Biochemist: The target is the ProP effector from Enterobacteriaceae: MENQPKLNSSKEVIAFLAERFPHCFSAEGEARPLKIGIFQDLVERVGGEMNLSKTQLRSALRLYTSSWRYLYGVKPGATRVDLDGNPCGELEEQHVEHARKQLEEAKARVQAQRAEQQAKKREAAAAAGEKEDAPRRERKPRR

The starting minibinder is: GEDEEGVPAEVRRQAAEEEAMAARYARQTAAENPAARRVTRRSLRRFRRLFIAWMLDDERKARRYAGRASPFLLPLFRLRFPWQ

Predicted starting complex, target first:
């Protein structure tokens, strides 16, 4: 099933779709919101090509629409596009709000991970040089 | 669970990932969204089953699970999978 010739991963499937439908999918950079029901259009246009299964296409679509670059494109004023790049629907306010919140939650998660890693570095440094403790934090003495 | 017998392993892995993401998102949104606060383990299982049905091209089952879906989770599914 996989390993027939060129499409071994969802990223490779996305690259194929971006080459085949350059006005709809992008392999890098900003992504445009997709038509409701675009999966069926994909099956009709590329079903069976390159040994692509419906499962591979759905997995690639899942990866594409979960990416930050796709969610960033789901914003006020944007329209959905079909496989040929034609506008084919407005975004609903609820979807725009969900995309915005998902991006904010992803940012918060990255910041929490950085804060946790910085805390672990301080803890490790303190354990390693306990009696000659690390330089003080950025707390200014009161005068 | 046991009702995922016969589902391909890759689909099961992706379904678990989707369920975990939905659960995390609901928890992180609960402070400002009452619909997110009403998400339960049962509604998360329906979300997982909706995803599996969609992945397996079982439109009838997908519509059934969508009809009972959480009002918070169904729009999330439609955002991530431009499905109707």
């Amino acid at each position: 099933m996989e390993n027939q010739p060129k499409l071994n991963s969802s990223k490779e499937v996305i690259a194929f779709l971006a080459e085949r439908f350059p006005h709809c999918f992008s392999a890098e950079g900003e992504a445009r919101p997709l038509k409701i029901g675009i999966f069926q259009d994909l099956v009709e246009r590329v079903g069976g090509e390159m040994n692509l299964s419906k499962t591979q296409l759905r997995s690639a679509l899942r990866l594409y629409t979960s990416s930050w670059r796709y969610l960033y494109g789901v914003k006020p004023g944007a329209t959905r596009v079909d496989l040929d790049g034609n506008p084919c629907g407005e975004l609903e306010e609820q979807h725009v709000e969900h995309a915005r919140k998902q991006l904010e939650e992803a940012k918060a998660r990255v910041q929490a991970q950085r804060a946790e890693q910085q805390a672990k570095k301080r803890e490790a440094a303190a354990a390693a040089g306990e009696k000659e403790d690390a330089p003080r934090r950025e707390r200014k003495p009161r005068r | 669970g046991e009702d995922e017998e016969g589902v391909p392993a890759e689909v099961r892995r992706q379904a678990a990932e989707e369920e975990a993401m939905a659960a995390r998102y609901a928890r992180q949104t609960a402070a400002e969204n009452p619909a997110a606060r009403r998400v339960t383990r049962r509604s998360l299982r329906r979300f997982r089953r909706l995803f599996i049905a969609w992945m397996l091209d079982d439109e009838r089952k997908a519509r059934r699970y969508a009809g009972r879906a959480s009002p918070f989770l169904l729009p999330l599914f439609r955002l991530r999978f431009p499905w109707q």

Structural biologist: All structures and binding effects here are computed predictions, not measurements.

Biochemist: The first trial is binder E18→N. Describe its binding consequence.

Structural biologist: Decline, predicted to be large. E18, in helix 1, lies against target R62 and forms a salt bridge with it. With asparagine, the binder has no reliable placement. A shorter, neutral side chain probably cannot hold that arginine.

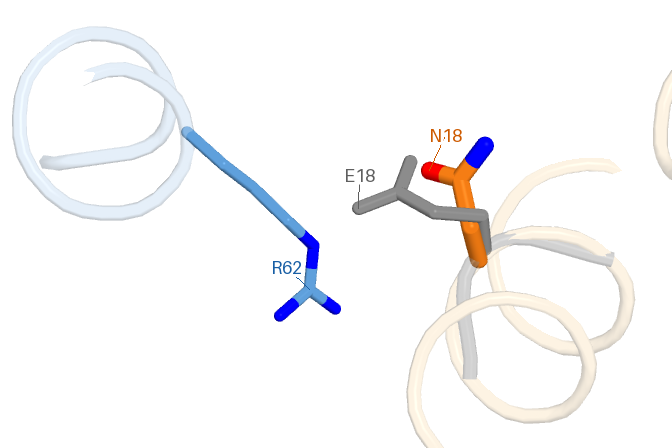
E18→N is overlaid on the earlier pose near target R62, with the old side chain gray, the new one orange and target residues blue. The close-ups each come from a single predicted structure, whose polar contacts are dashed; a bond that most other predictions lack is treated as absent in the text.

Biochemist: Rate A62→V as positive, negative or null for affinity.

Structural biologist: Positive, the prediction says, so V62 is carried forward. Neither residue at this helix 4 position makes steady contact with the target, so the contacts don't explain the gain.

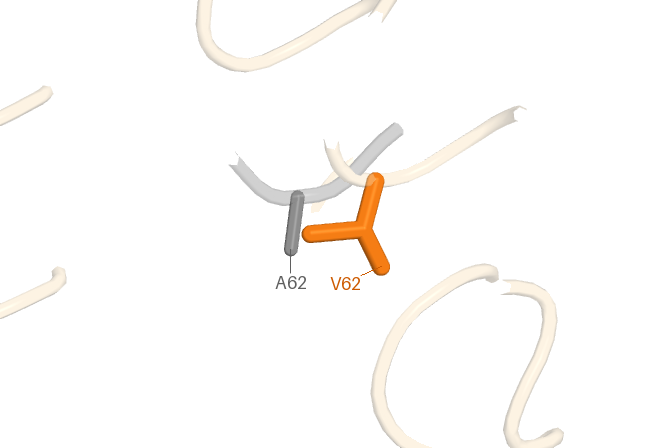
A62→V is shown, with no target residue close enough to draw.

Biochemist: How does R46→L change binding?

Structural biologist: It is expected to erode binding badly against the best design so far. This helix 3 position has no lasting target contact before or after. Elsewhere, binder M21 and L76 lose their packing on target Q102 and H98, while binder Y25 and F72 gain contacts with H98. That exchange offers no clear cause.

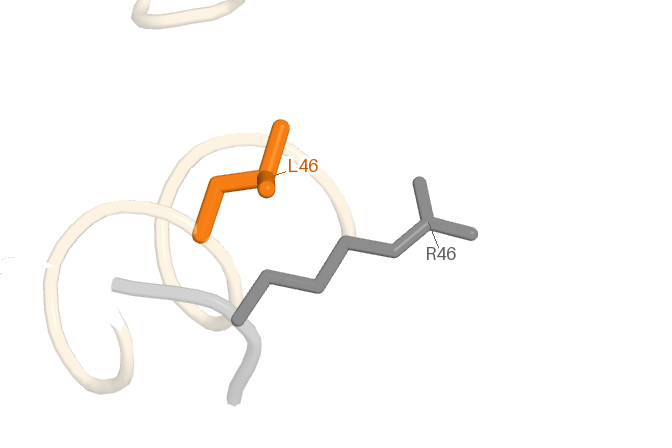
R46→L is shown, with no target residue within drawing range.

Biochemist: Rate Q14→L + W83→Y: helps, hurts or neutral?

Structural biologist: Hurts, severely, in the model. Q14 in helix 1 rests against target R62, whereas leucine only grazes S59 and R62. Binder loop position 83 skims target I36 and G37 with either ring. Leucine may suit that polar patch poorly, but this trial doesn't separate the substitutions.

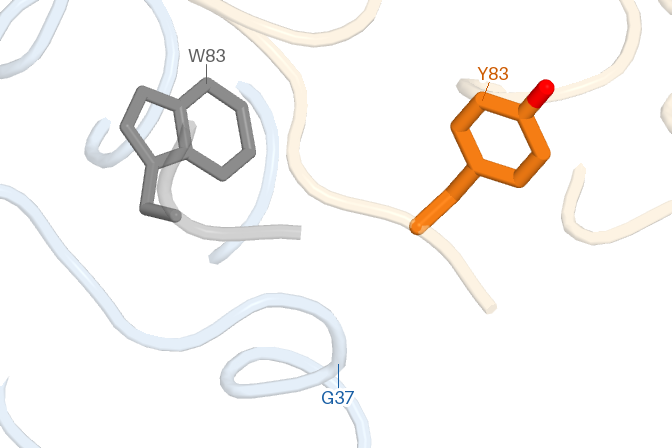
W83→Y is shown near target G37, with the old binder overlaid on the new pose.

Biochemist: Give a verdict on R80→F + Q84→E: tighter, looser or the same?

Structural biologist: Much looser, as computed. Phenylalanine in helix 5 removes a positive charge near target R62, keeps contact with H98 and adds T65. The binder's terminal residue hardly engages either way. But binder Q14, E17 and F51 all lose their hold on R62, which may outweigh any relief from repulsion.

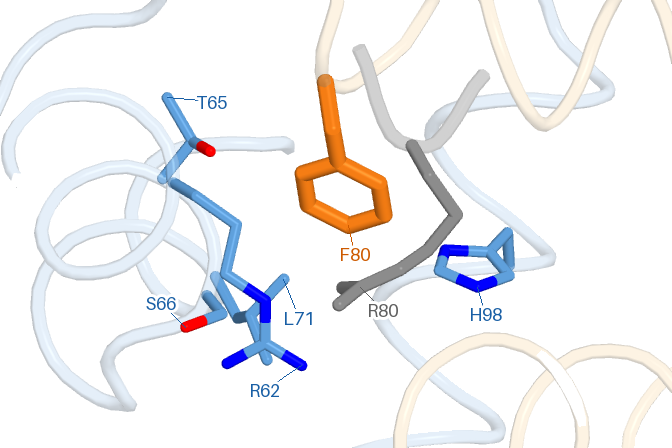
R80→F is shown with target R62, T65, S66, L71 and H98.

Biochemist: Should M55→S + W83→K go into affinity maturation?

Structural biologist: No; the pair is predicted to undermine binding greatly. M55 in helix 3 lies against target R58 and S59 and makes a backbone hydrogen bond to T55, while binder W83 is peripheral. No dependable complex emerges. Serine offers little packing surface, and lysine adds positive charge near a basic patch; either could contribute.

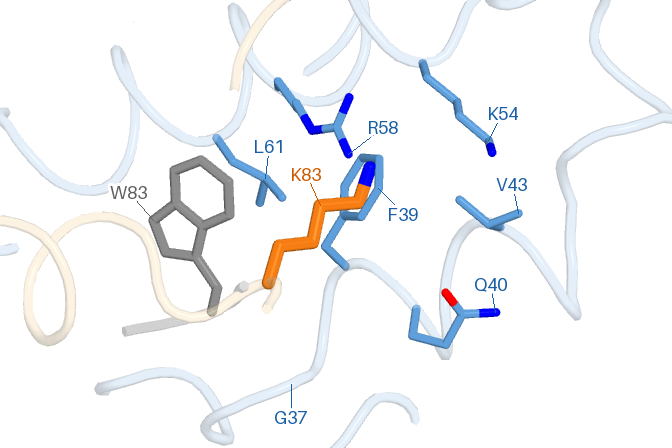
W83→K is overlaid on the earlier pose near target residues including G37, K54 and R58.

Biochemist: A verdict on the binding consequence of T29→N + P82→G?

Structural biologist: Improvement, by prediction, and both join V62 in the best design so far. T29 in helix 1 only brushes target K101, but asparagine packs against it and forms a hydrogen bond, plausibly because its amide reaches farther. Glycine in the loop gives up proline's backbone hydrogen bond with target G37, while binder R80 gains a hydrogen bond to target H98. Neither substitution can take sole credit.

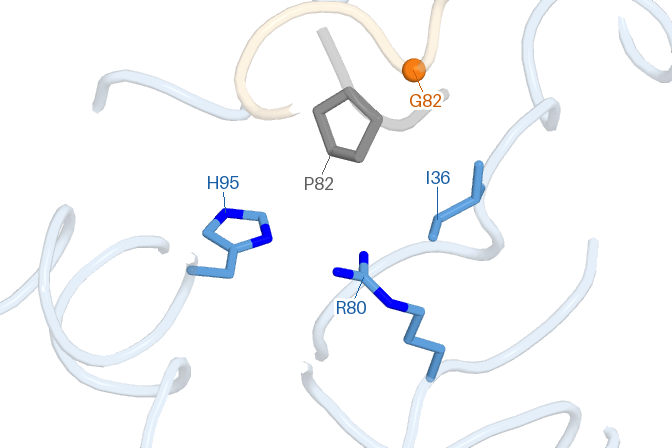
P82→G is shown with target I36, R80 and H95.

Biochemist: Is M55→L + L56→T positive, negative or null for affinity?

Structural biologist: Strongly negative, as modelled. In helix 3, leucine keeps methionine's contacts with target T55, R58 and S59 and adds packing on T55, while position 56 stays marginal. Binder R80 loses its hydrogen bond to target H98, but these modest changes hardly explain so large a drop.

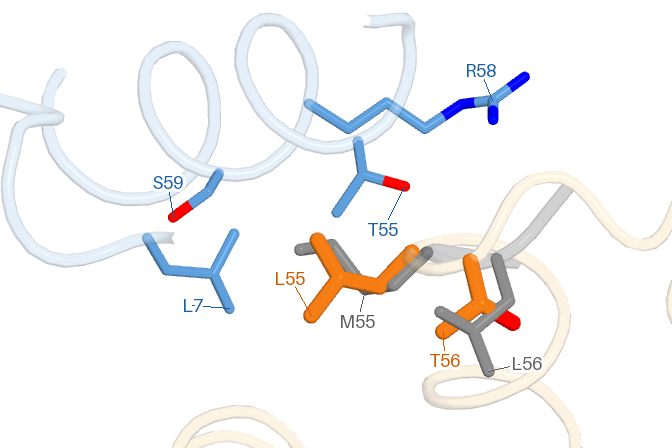
M55→L + L56→T is shown with target L7, T55, R58 and S59.

Biochemist: Briefly, what does R24→Y + E32→D do to binding?

Structural biologist: It sharply erodes predicted binding. These helix 1 residues form salt bridges, R24 with target E105 and E32 with target K101, and the variant cannot be placed with confidence. Tyrosine removes a charge and aspartate shortens the reach of another, so both pairings may suffer.

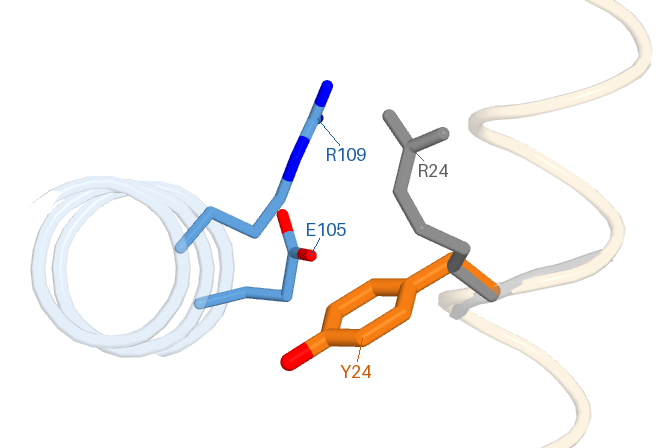
R24→Y is overlaid on the earlier pose near target E105 and R109.

Biochemist: Does Y25→N + F81→W help, hurt or make no difference?

Structural biologist: It is expected to hurt a great deal. Y25 in helix 1 lies against target H98 and K101, and F81 in helix 5 against target R62. Afterwards, the binding arrangement is uncertain. Asparagine sacrifices a broad aromatic surface, and tryptophan may be too bulky beside R62.

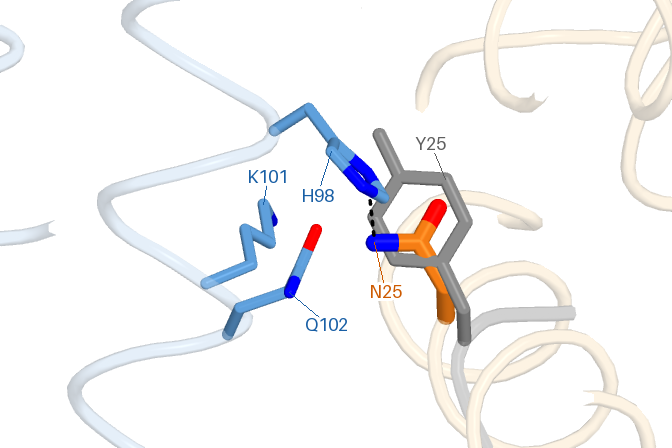
Y25→N is shown with target H98, K101 and Q102.

Biochemist: Your verdict on L56→Y + L79→M: tighter, looser or the same?

Structural biologist: Far looser, by prediction. Position 56 still just grazes target T55, and methionine in helix 5 meets target Q94, H95 and H98, as leucine does. Binder D57 stops packing against target R58. Branched leucine may fit better than flexible methionine, but the contacts leave the size of the loss unexplained.

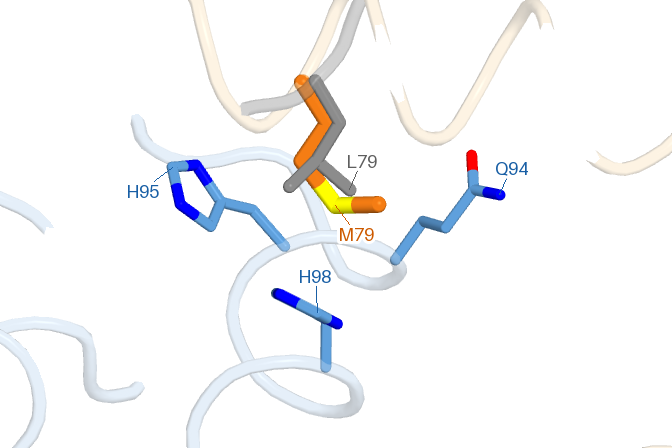
L79→M is shown with target Q94, H95 and H98.

Biochemist: Does R41→K + W83→Y belong in affinity maturation?

Structural biologist: Yes; it seems to boost modelled binding, and both enter the best design so far. Neither position 41 in helix 3 nor loop position 83 holds a steady target contact, before or after. Binder R80 even loses hydrogen bonds to target S66 and H98, so the gain has no evident interface explanation. Tyrosine's acceptance here does cast suspicion on Q14→L in the earlier pairing, though the background differs.

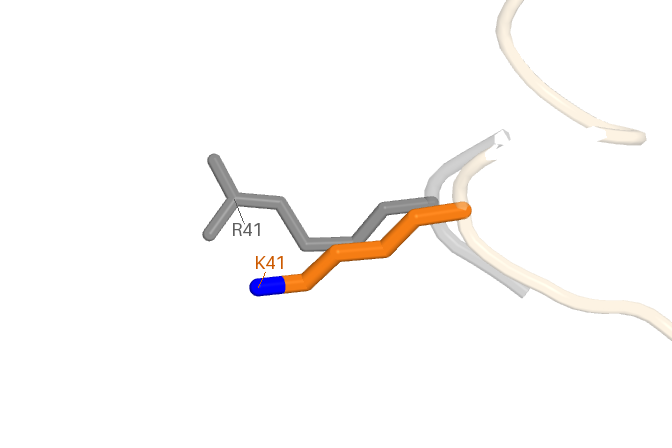
R41→K is shown, with no target residue near enough to include.

Biochemist: Sum up the binding consequence of L79→S + R80→E.

Structural biologist: Decline, and a steep one as computed. L79 rests on target Q94, H95 and H98, and binder R80 also on H98. In the variant the binder shifts: glutamate forms salt bridges with target R58 and R62, serine merely brushes I36 and G37, and binder Q14 and E17 lose R62. The new charge pairs apparently cannot replace the original packing and contacts.

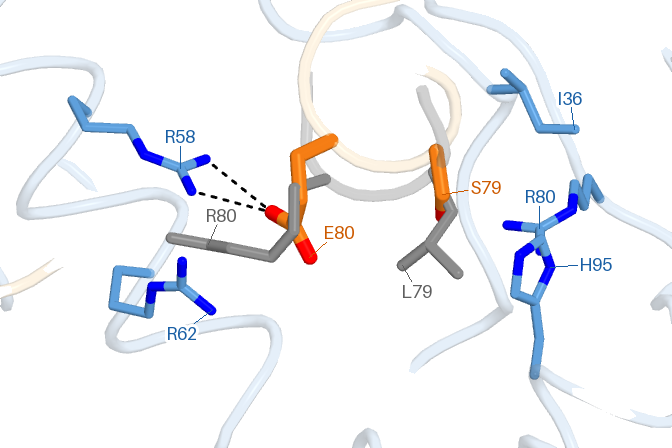
L79→S + R80→E is shown with target I36, R58, R62, R80 and H95, with the old binder overlaid on the new pose.

Biochemist: Rate Q14→M + G82→P for affinity: positive, negative or null?

Structural biologist: Negative, by a wide predicted margin. Methionine still lies against target R62 but lacks glutamine's hydrogen bond to S59. Proline restores the backbone bond with target G37 and packs against I36, while binder Q28 and N29 lose contacts with target K101. Both replacements of Q14 accompany losses, suggesting its amide matters, although neither is tested alone.

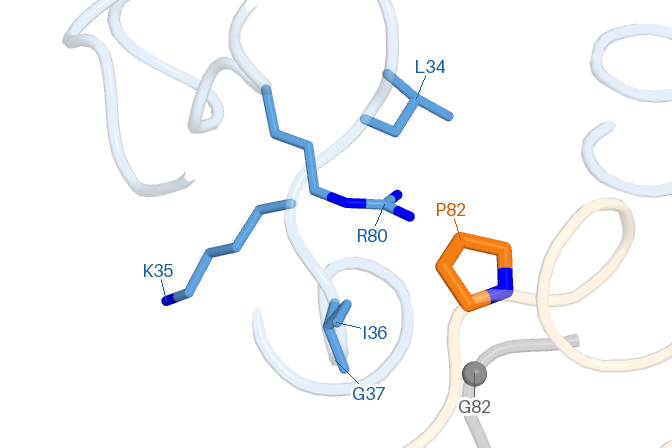
G82→P is shown with target L34, K35, I36, G37 and R80.

Biochemist: In brief, how does Y25→R change binding?

Structural biologist: It erodes binding heavily in the prediction. Tyrosine packs against target H98 and K101; with arginine, no trustworthy pose appears. This lone substitution shows that the position matters. Arginine may repel K101, but since the variant carrying neutral asparagine also fares poorly, the missing ring is a plausible common cause.

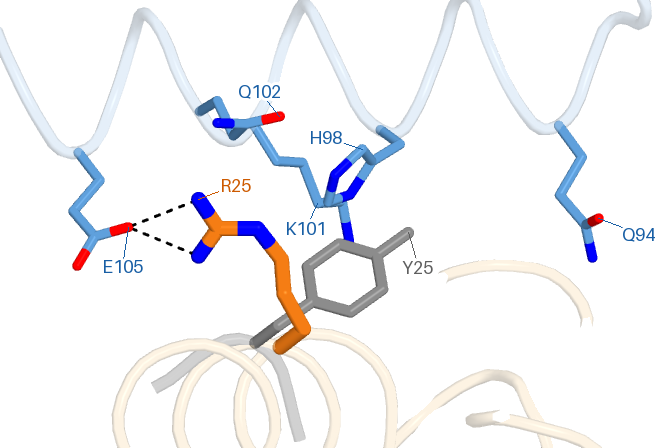
Y25→R is shown with target Q94, H98, K101, Q102 and E105.

Biochemist: Rate M55→Y + D57→S: helps, hurts or neutral?

Structural biologist: Hurts, with a large expected loss. Loop residue D57 forms salt bridges with target K54 and R58, beside M55's packing on R58 and S59. The variant has no convincing bound arrangement. Serine cannot supply the charge, and tyrosine may fit poorly. Small, branched and aromatic replacements of M55 all accompany losses, always alongside another substitution.

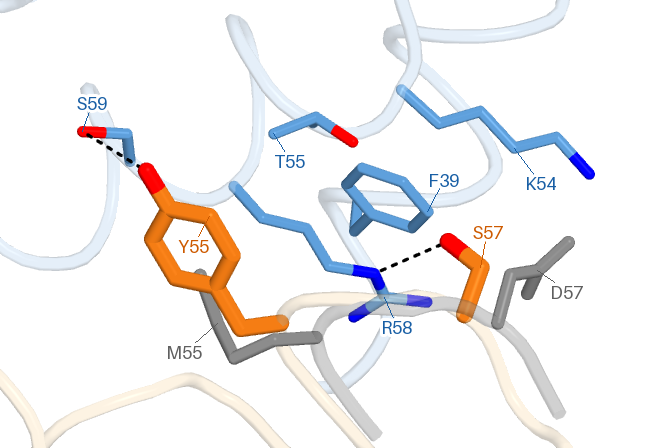
M55→Y + D57→S is shown with target F39, K54, T55, R58 and S59.

Biochemist: Which design is best overall?

Structural biologist: The one carrying T29→N + R41→K + A62→V + P82→G + W83→Y. It is predicted to bind far better than the start, with a confidently modelled interface: GEDEEGVPAEVRRQAAEEEAMAARYARQNAAENPAARRVTKRSLRRFRRLFIAWMLDDERKVRRYAGRASPFLLPLFRLRFGYQ

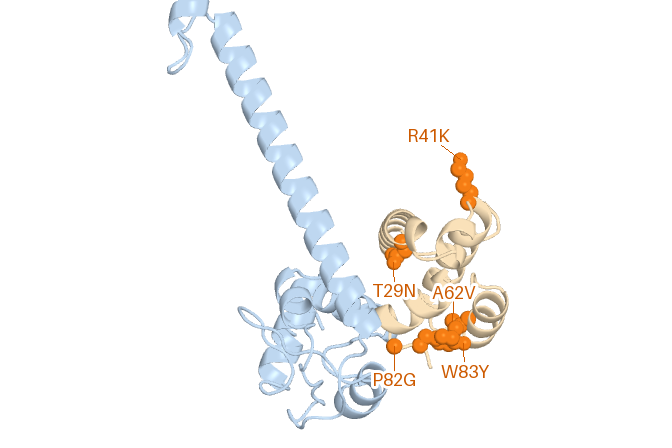
The final complex shows the target in pale blue and the binder in pale orange, with side chains that differ from the start as orange spheres.

Biochemist: What does this target want from a binder?

Structural biologist: The predictions favor acidic side chains facing its basic ones: binder E17 and E18 at target R62, D57 at K54 and R58, and E32 at K101. Binder R24 supplies the opposite pairing with target E105. Amides at binder Q14 and N29 add hydrogen bonds to target S59 and K101.

Around these, they favor aromatic and hydrophobic packing: binder Y25 against target H98 and K101, L76 and L79 around H98, W54 and M55 against R58, and F51 and F81 against R62. Among these contacts, E18 and Y25 have the most direct support, from single substitutions.

They disfavor removing or shortening the acidic side chains, losing the ring at binder position 25, and probably making position 14 hydrophobic or reshaping 55 and 79. Both variants that remove binder R80 fare poorly, despite its like charge near target R62. Positions without steady contact also deserve care, since the predictions prefer arginine to leucine at binder 46 and valine to alanine at binder 62.